Client: The target is a DUF1203 domain-containing protein: MSTIRFIAMPTTLARHYQAGGPDANGQTPESQISDGDGVPCRHCLQNVKAGDKYLILSHRPFPAPQPYAETGPIFLHADECERYGETAEMPEMFRESRDYILRGYSCQDRIVYGTGGVIKTDDILDRAEELLKRDDVAYVHMRSARNNCFQCRIELP

The starting minibinder is: GMKRITVNVSKKSIKEAVEIFAEIKKIKQVIQAMPSYSDDYLLANVDEKDFDEAYQILSDKYDVEN

Predicted complex (target, then binder):
């Protein structure tokens, strides 16, 4: 049984965006109505249901800009949603893809060279645990394999 | 370089933390701010030259970690 945790966007940050606060590029989040297909919210880690409103925004899942602080588009419920519980269980919506990108990061928020790869969904728990056992890896980021969209952070408890 | 000032909001509600986050982002010396993943802290980044002034401003109003 894996001891890792899947960690969603902090609620304070989600509420900031939901209130119309500027994104990582200084822009007001865009809003659209979900058609129910492939709209994963980064706060609750569930797809936005058909007919519900979501936000499109530029997100930097790092505390500060620097060369390794990759910034890119994400989706978020426009209305308040409850943060995904920090658990060892992989969010159900990640089963929708056969693979994802995993990358290890140091405690200085830099990519740990040699940790990145496209990993089969069924192997995510084992690979993330393997990476997090390294002394130089503080956390793992999970990204969509085709579009490189940030999904969530993975840590040891 | 950049220095970080950590504001503890662990005893605040999420609503209060969002309000404090908005206030901190308005401080001239704060280049950017970000909530920690635990939601217990707000991380304020400042230029090293502004650190002492920013630290004083933040510590006068908020619970700043040493």
């Amino acid at each position: 049984m894996s001891t890792i945790r899947f960690i969603a966007m902090p609620t304070t940050l989600a509420r900031h965006y939901q209130a119309g606060g500027p994104d990582a590029n200084g822009q007001t989040p865009e809003s659209q109505i979900s058609d129910g297909d492939g709209v994963p919210c980064r706060h609750c880690l569930q797809n936005v249901k058909a007919g519900d409103k979501y936000l499109i925004l530029s997100h930097r899942p790092f505390p500060a800009p620097q060369p390794y602080a990759e910034t890119g588009p994400i989706f978020l419920h426009a209305d308040e949603c409850e943060r995904y519980g920090e658990t060892a269980e992989m969010p159900e919506m990640f089963r929708e893809s056969r693979d994802y990108i995993l990358r290890g990061y140091s405690c200085q928020d830099r990519i740990v060279y040699g940790t990145g790869g496209v990993i089969k969904t069924d192997d995510i728990l084992d690979r993330a645990e393997e990476l997090l056992k390294r002394d130089d890896v503080a956390y793992v980021h999970m990204r969509s394999a085709r579009n490189n969209c940030f999904q969530c952070r993975i840590e040891l408890p | 370089g950049m220095k970080r000032i950590t504001v503890n909001v662990s005893k605040k509600s999420i609503k209060e933390a969002v309000e404090i986050f908005a206030e901190i982002k308005k401080i001239k010396q704060v280049i950017q701010a970000m909530p920690s993943y635990s939601d217990d802290y707000l991380l304020a980044n400042v230029d090293e030259k502004d650190f002492d002034e920013a630290y004083q401003i933040l510590s006068d109003k908020y619970d700043v970690e040493n």

Consultant: All structures and binding outcomes here are computed rather than measured.

Client: Does Ala17Thr weaken the binder's interaction with the target?

Consultant: Yes, the predicted interaction weakens. In the binder's first helix, Ala17 only grazes target Thr12, while threonine rests against it. Threonine's poorer fit to helices may outweigh that contact. The starting design stays as the template, the best so far.

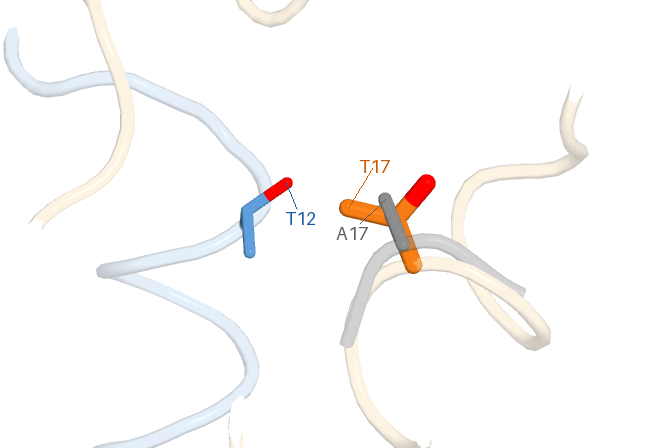
Ala17Thr beside target Thr12, with the old side chain gray, the new one orange and target residues blue. Only one of the repeated predictions is pictured each time, with dashes for its possible hydrogen bonds; a bond that most other predictions lack is treated as absent in the text.

Client: Does the binder attach better after Ser36Phe?

Consultant: No, it is predicted to attach far less well. This loop serine just brushes target Pro10, and with phenylalanine no reliable binding arrangement emerges. The loop may not accommodate a bulky ring, so serine stays.

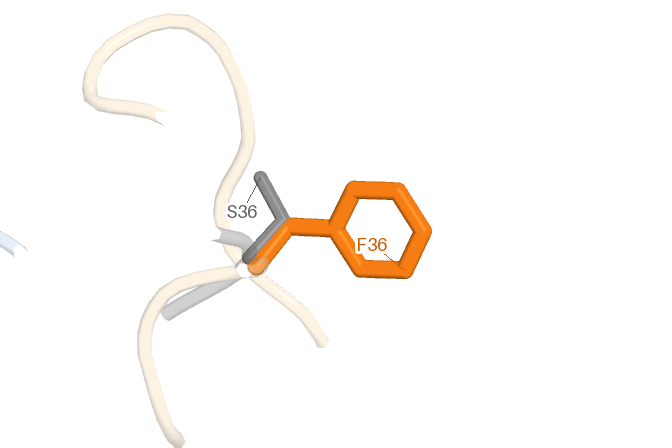
Ser36Phe, with no target residue near enough to draw.

Client: Is Gln32Tyr affinity-enhancing, affinity-reducing or neutral?

Consultant: Affinity-enhancing, by prediction. On the binder's second strand, Gln32 hydrogen-bonds to target Arg60 and lies against Ala64 and Pro65. Tyrosine keeps all that and adds packing against Arg60 and Pro63, although binder Phe21 loses target Thr12. A flat ring with a polar tip probably suits this proline-rich loop. This becomes the template.

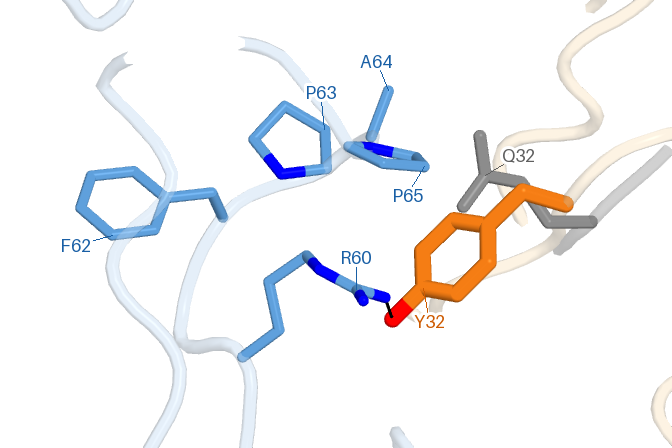
Gln32Tyr with target Arg60 and Phe62 through Pro65.

Client: How does Tyr32Ile fare against the template?

Consultant: It is predicted to fare far worse, with no dependable placement on the target. Isoleucine lacks tyrosine's reach and cannot make its side-chain hydrogen bond to target Arg60, suggesting that greasiness alone is insufficient. Tyrosine stays.

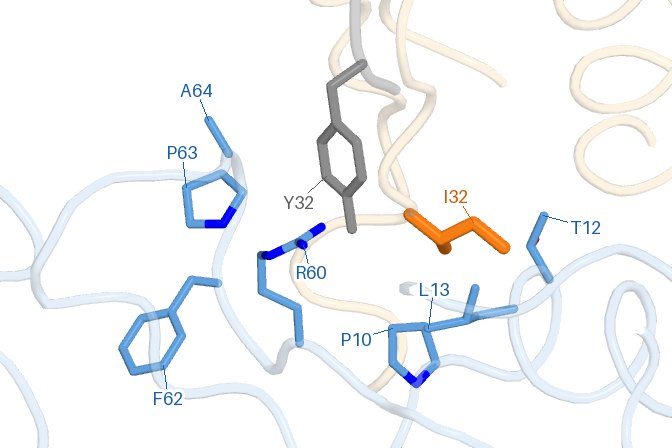
Tyr32Ile laid onto the earlier pose, near target Arg60, Phe62, Pro63 and Ala64.

Client: Does Asp39Asn + Leu42Gln weaken the interaction?

Consultant: Yes, the modelled interaction weakens. In the binder's loop, asparagine retains Asp39's hydrogen bonds to target Thr11 and Thr12 but loses the salt bridge to Arg83. Position 42, on the third strand, skims Thr12 either way, and binder Lys25 loses its hydrogen bond to target His16. The missing charge is a plausible cause, but neither change is isolated. Both are dropped.

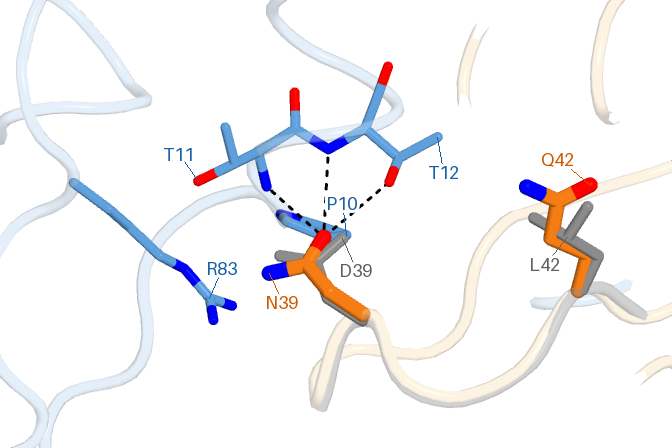
Asp39Asn + Leu42Gln with target Pro10, Thr11, Thr12 and Arg83.

Client: Does Val18Leu improve attachment?

Consultant: No, predicted attachment is much poorer. Val18, in the first helix, nestles against target Thr12 and Arg15, whereas the leucine variant finds no convincing pose. The longer side chain may crowd the target's helix. Valine stays.

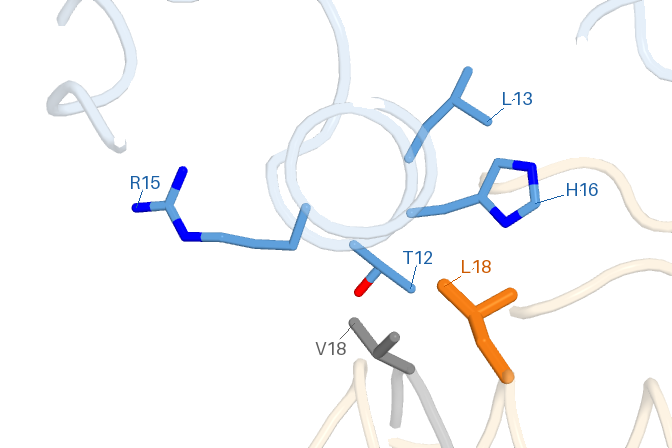
Val18Leu laid onto the earlier pose, beside target Thr12, Leu13, Arg15 and His16.

Client: How would you classify Arg4Tyr + Lys25Leu?

Consultant: As affinity-enhancing in the predictions. On the first strand, Tyr4 keeps arginine's contact with target Pro63 and adds Ala64. In the first helix, Leu25 gives up lysine's hydrogen bond to target His16 and scarcely meets it. Binder Val18 now reaches His16, and binder Tyr32 shifts its hydrogen bond to the backbone of target Arg60. Both changes enter the template, though this round cannot divide the credit.

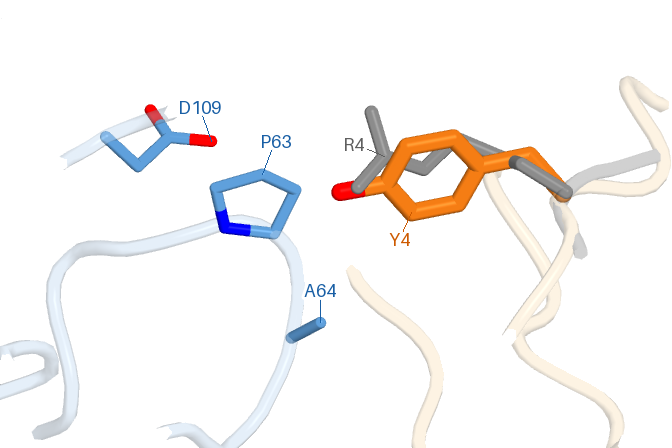
Arg4Tyr with target Pro63, Ala64 and Asp109.

Client: How does Leu25Lys + Asp39Met compare with the template?

Consultant: It fares worse in the model. Lys25 leans on target His16 more than leucine does. Met39 still touches target Pro10 and Thr11, but forfeits aspartate's hydrogen bonds and its salt bridge to Arg83. Those losses may matter, though the lysine could contribute too. Neither is kept.

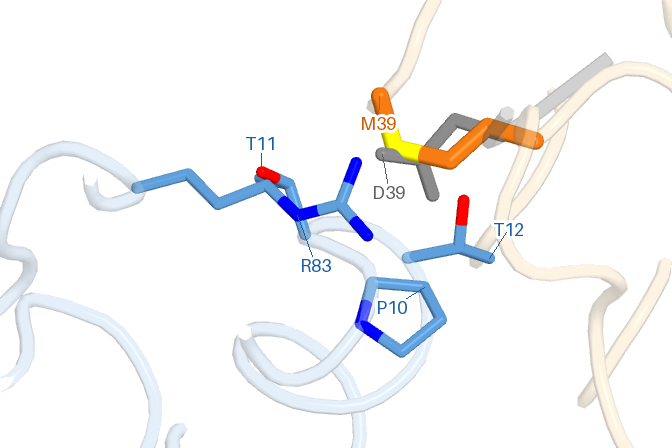
Asp39Met with target Pro10, Thr11, Thr12 and Arg83.

Client: Does Phe21Asn + Leu43Ala weaken the interaction?

Consultant: Yes, it is predicted to weaken greatly. Phe21, in the first helix, covers target Leu13 and His16, while asparagine only grazes His16. On the third strand, Ala43 meets target Pro63 more closely than leucine does, yet binder Tyr32 loses Pro63 and its bond to the Arg60 backbone. Removing either large hydrophobic side chain could be responsible. The template stands.

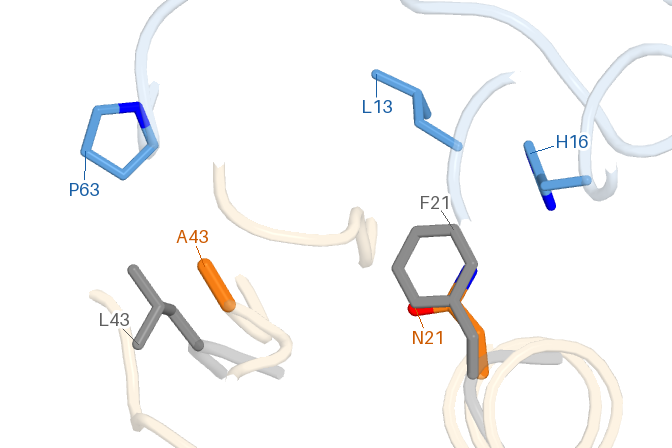
Phe21Asn + Leu43Ala with target Leu13, His16 and Pro63.

Client: Does the binder attach better with Tyr32Pro?

Consultant: No, the prediction is far poorer attachment. Tyrosine's hydrogen bond and broad packing vanish, leaving proline faintly touching target Asp23 and Arg60 as contacts rearrange elsewhere. Proline also lacks a backbone NH and may distort the strand. It is discarded.

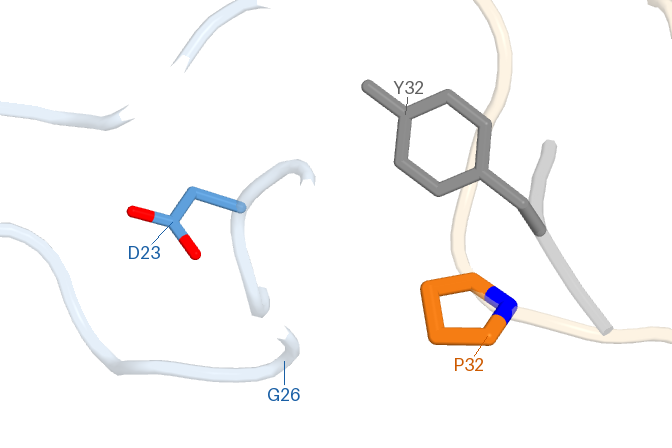
Tyr32Pro near target Asp23 and Gly26, with the old binder laid onto the new pose.

Client: Is Leu42Arg enhancing, reducing or neutral for affinity?

Consultant: Strongly affinity-reducing, as computed. Leucine hardly reaches target Thr12, while arginine packs against it and forms a hydrogen bond. However, binder Asp39 loses packing with target Thr11, and binder Tyr32 loses its bond to the Arg60 backbone. The new contact may come at the expense of the wider fit. Leucine stays.

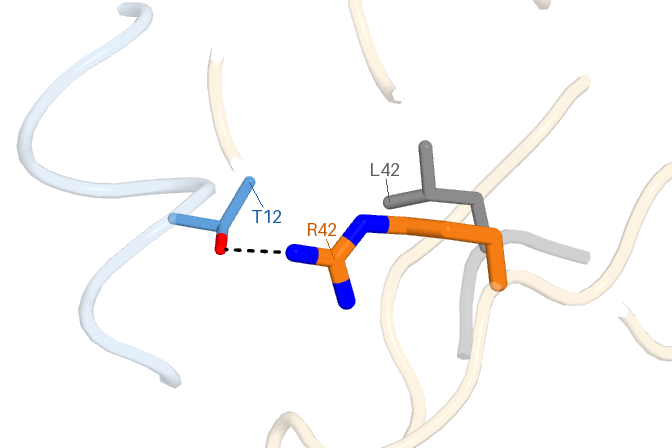
Leu42Arg beside target Thr12.

Client: How does Thr6Ile fare?

Consultant: About equally, by prediction. Neither side chain at this first-strand position holds a lasting target contact, and both are beta-branched and suit strands, which may explain the tolerance. The template keeps threonine.

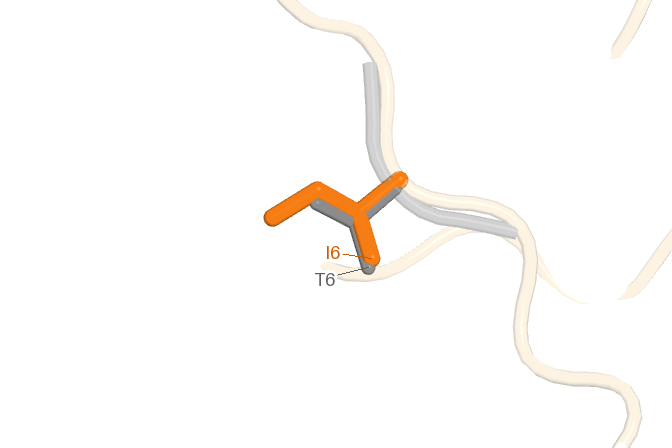
Thr6Ile, with no target residue close enough to show.

Client: Does Met2Leu weaken the interaction?

Consultant: No, the predicted interaction is essentially unaffected. On the first strand, both residues rest on target Pro65, so either hydrophobic side chain seems adequate. Methionine stays.

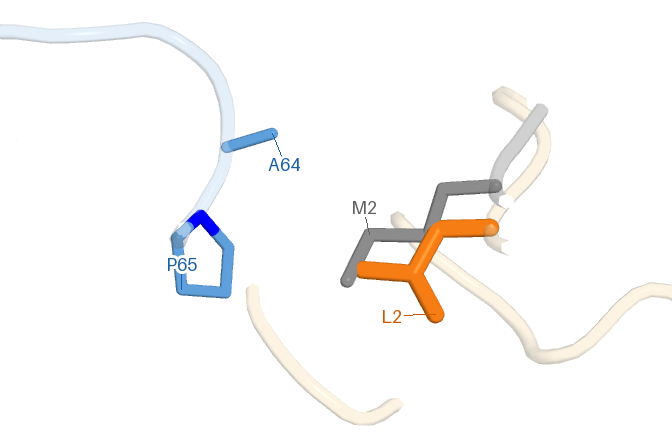
Met2Leu beside target Ala64 and Pro65.

Client: Does Tyr4Arg make the binder attach better?

Consultant: Yes, it is predicted to attach better. Arginine keeps tyrosine's contact with target Pro63 but loses Ala64, so the contacts don't explain the gain. This becomes the template. It now differs from the Gln32Tyr design only by Lys25Leu, which points to leucine as the helpful half of that earlier pair.

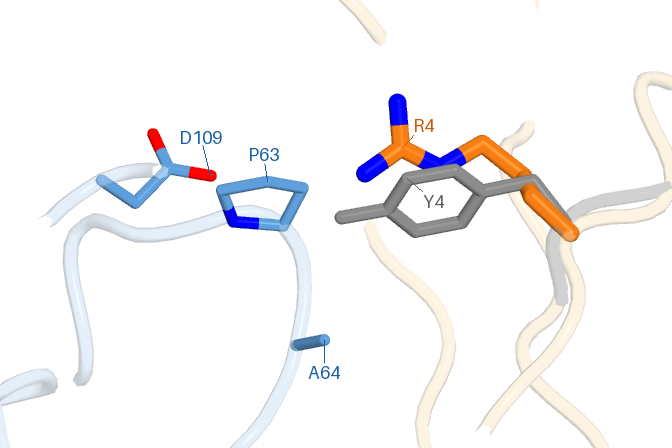
Tyr4Arg with target Pro63, Ala64 and Asp109.

Client: Where does Tyr32Gln + Asp40Glu fall for affinity?

Consultant: It is predicted to be strongly affinity-reducing. Glutamine hydrogen-bonds to target Arg60, but of tyrosine's packing it retains only Pro65, and binder Tyr37 loses target Ile7. Loop position 40 makes no persistent contact with either acid. Losing the ring is the likelier cause, given the earlier Gln32Tyr result, though Glu40 may contribute. Both are dropped.

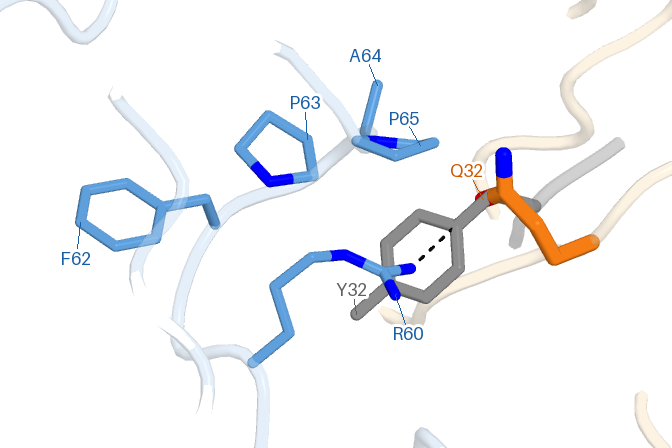
Tyr32Gln with target Arg60 and Phe62 through Pro65.

Client: How does Tyr32Arg + Met34Gly compare with the template?

Consultant: It fares far worse in the predictions, with no trustworthy pose. The second strand gives up both the tyrosine ring and Met34, which spans target Leu13 and Pro63. Arginine might be repelled by target Arg60, and glycine might loosen the strand, but their effects cannot be separated. The template is unchanged.

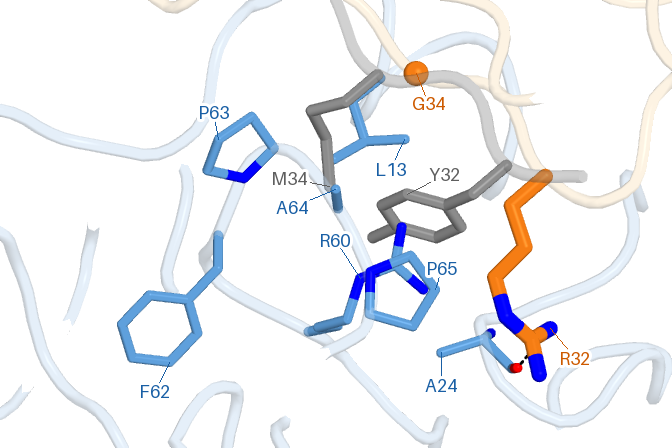
Tyr32Arg + Met34Gly with target Leu13, Arg60 and Phe62 through Pro65.

Client: Which design is best overall?

Consultant: The one carrying Lys25Leu + Gln32Tyr, predicted to bind far better than the start, with a confidently modelled interface: GMKRITVNVSKKSIKEAVEIFAEILKIKQVIYAMPSYSDDYLLANVDEKDFDEAYQILSDKYDVEN

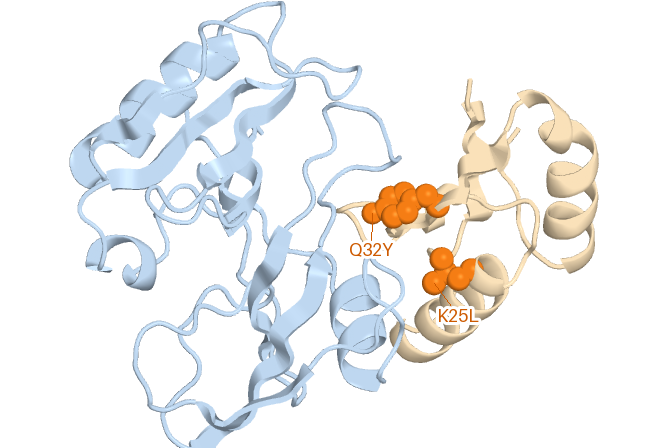
The final complex, target pale blue and binder pale orange, with side chains that differ from the start as orange spheres.

Client: What does this target want from a binder?

Consultant: The predictions favor covering two neighboring surfaces. Along the target's Arg60 to Pro65 loop, they favor tyrosine at binder position 32, combining broad packing with a hydrogen bond. Around it, position 4 does better with arginine than tyrosine, position 2 accepts methionine or leucine, and binder Asn45 bonds to the target's Pro63 backbone.

Against the target's Thr11 to His16 helix, the best model places the binder's hydrophobic Ile14, compact Val18, aromatic Phe21 and Pro35, with Met34 bridging both surfaces. Leucine is favored over lysine at binder position 25 despite little contact. In the binder's loop, Tyr37 lies against target Ile7, Pro10 and Arg153, while the acidic Asp39 engages Thr11, Thr12 and Arg83.

The predictions argue against larger side chains at binder positions 17, 18 and 36, arginine at 42, and giving up Tyr32. Removing Phe21, Met34 or Asp39 also looks risky, though each is replaced only alongside another change. An added contact is not enough on its own, since the fit of the whole interface appears to matter more.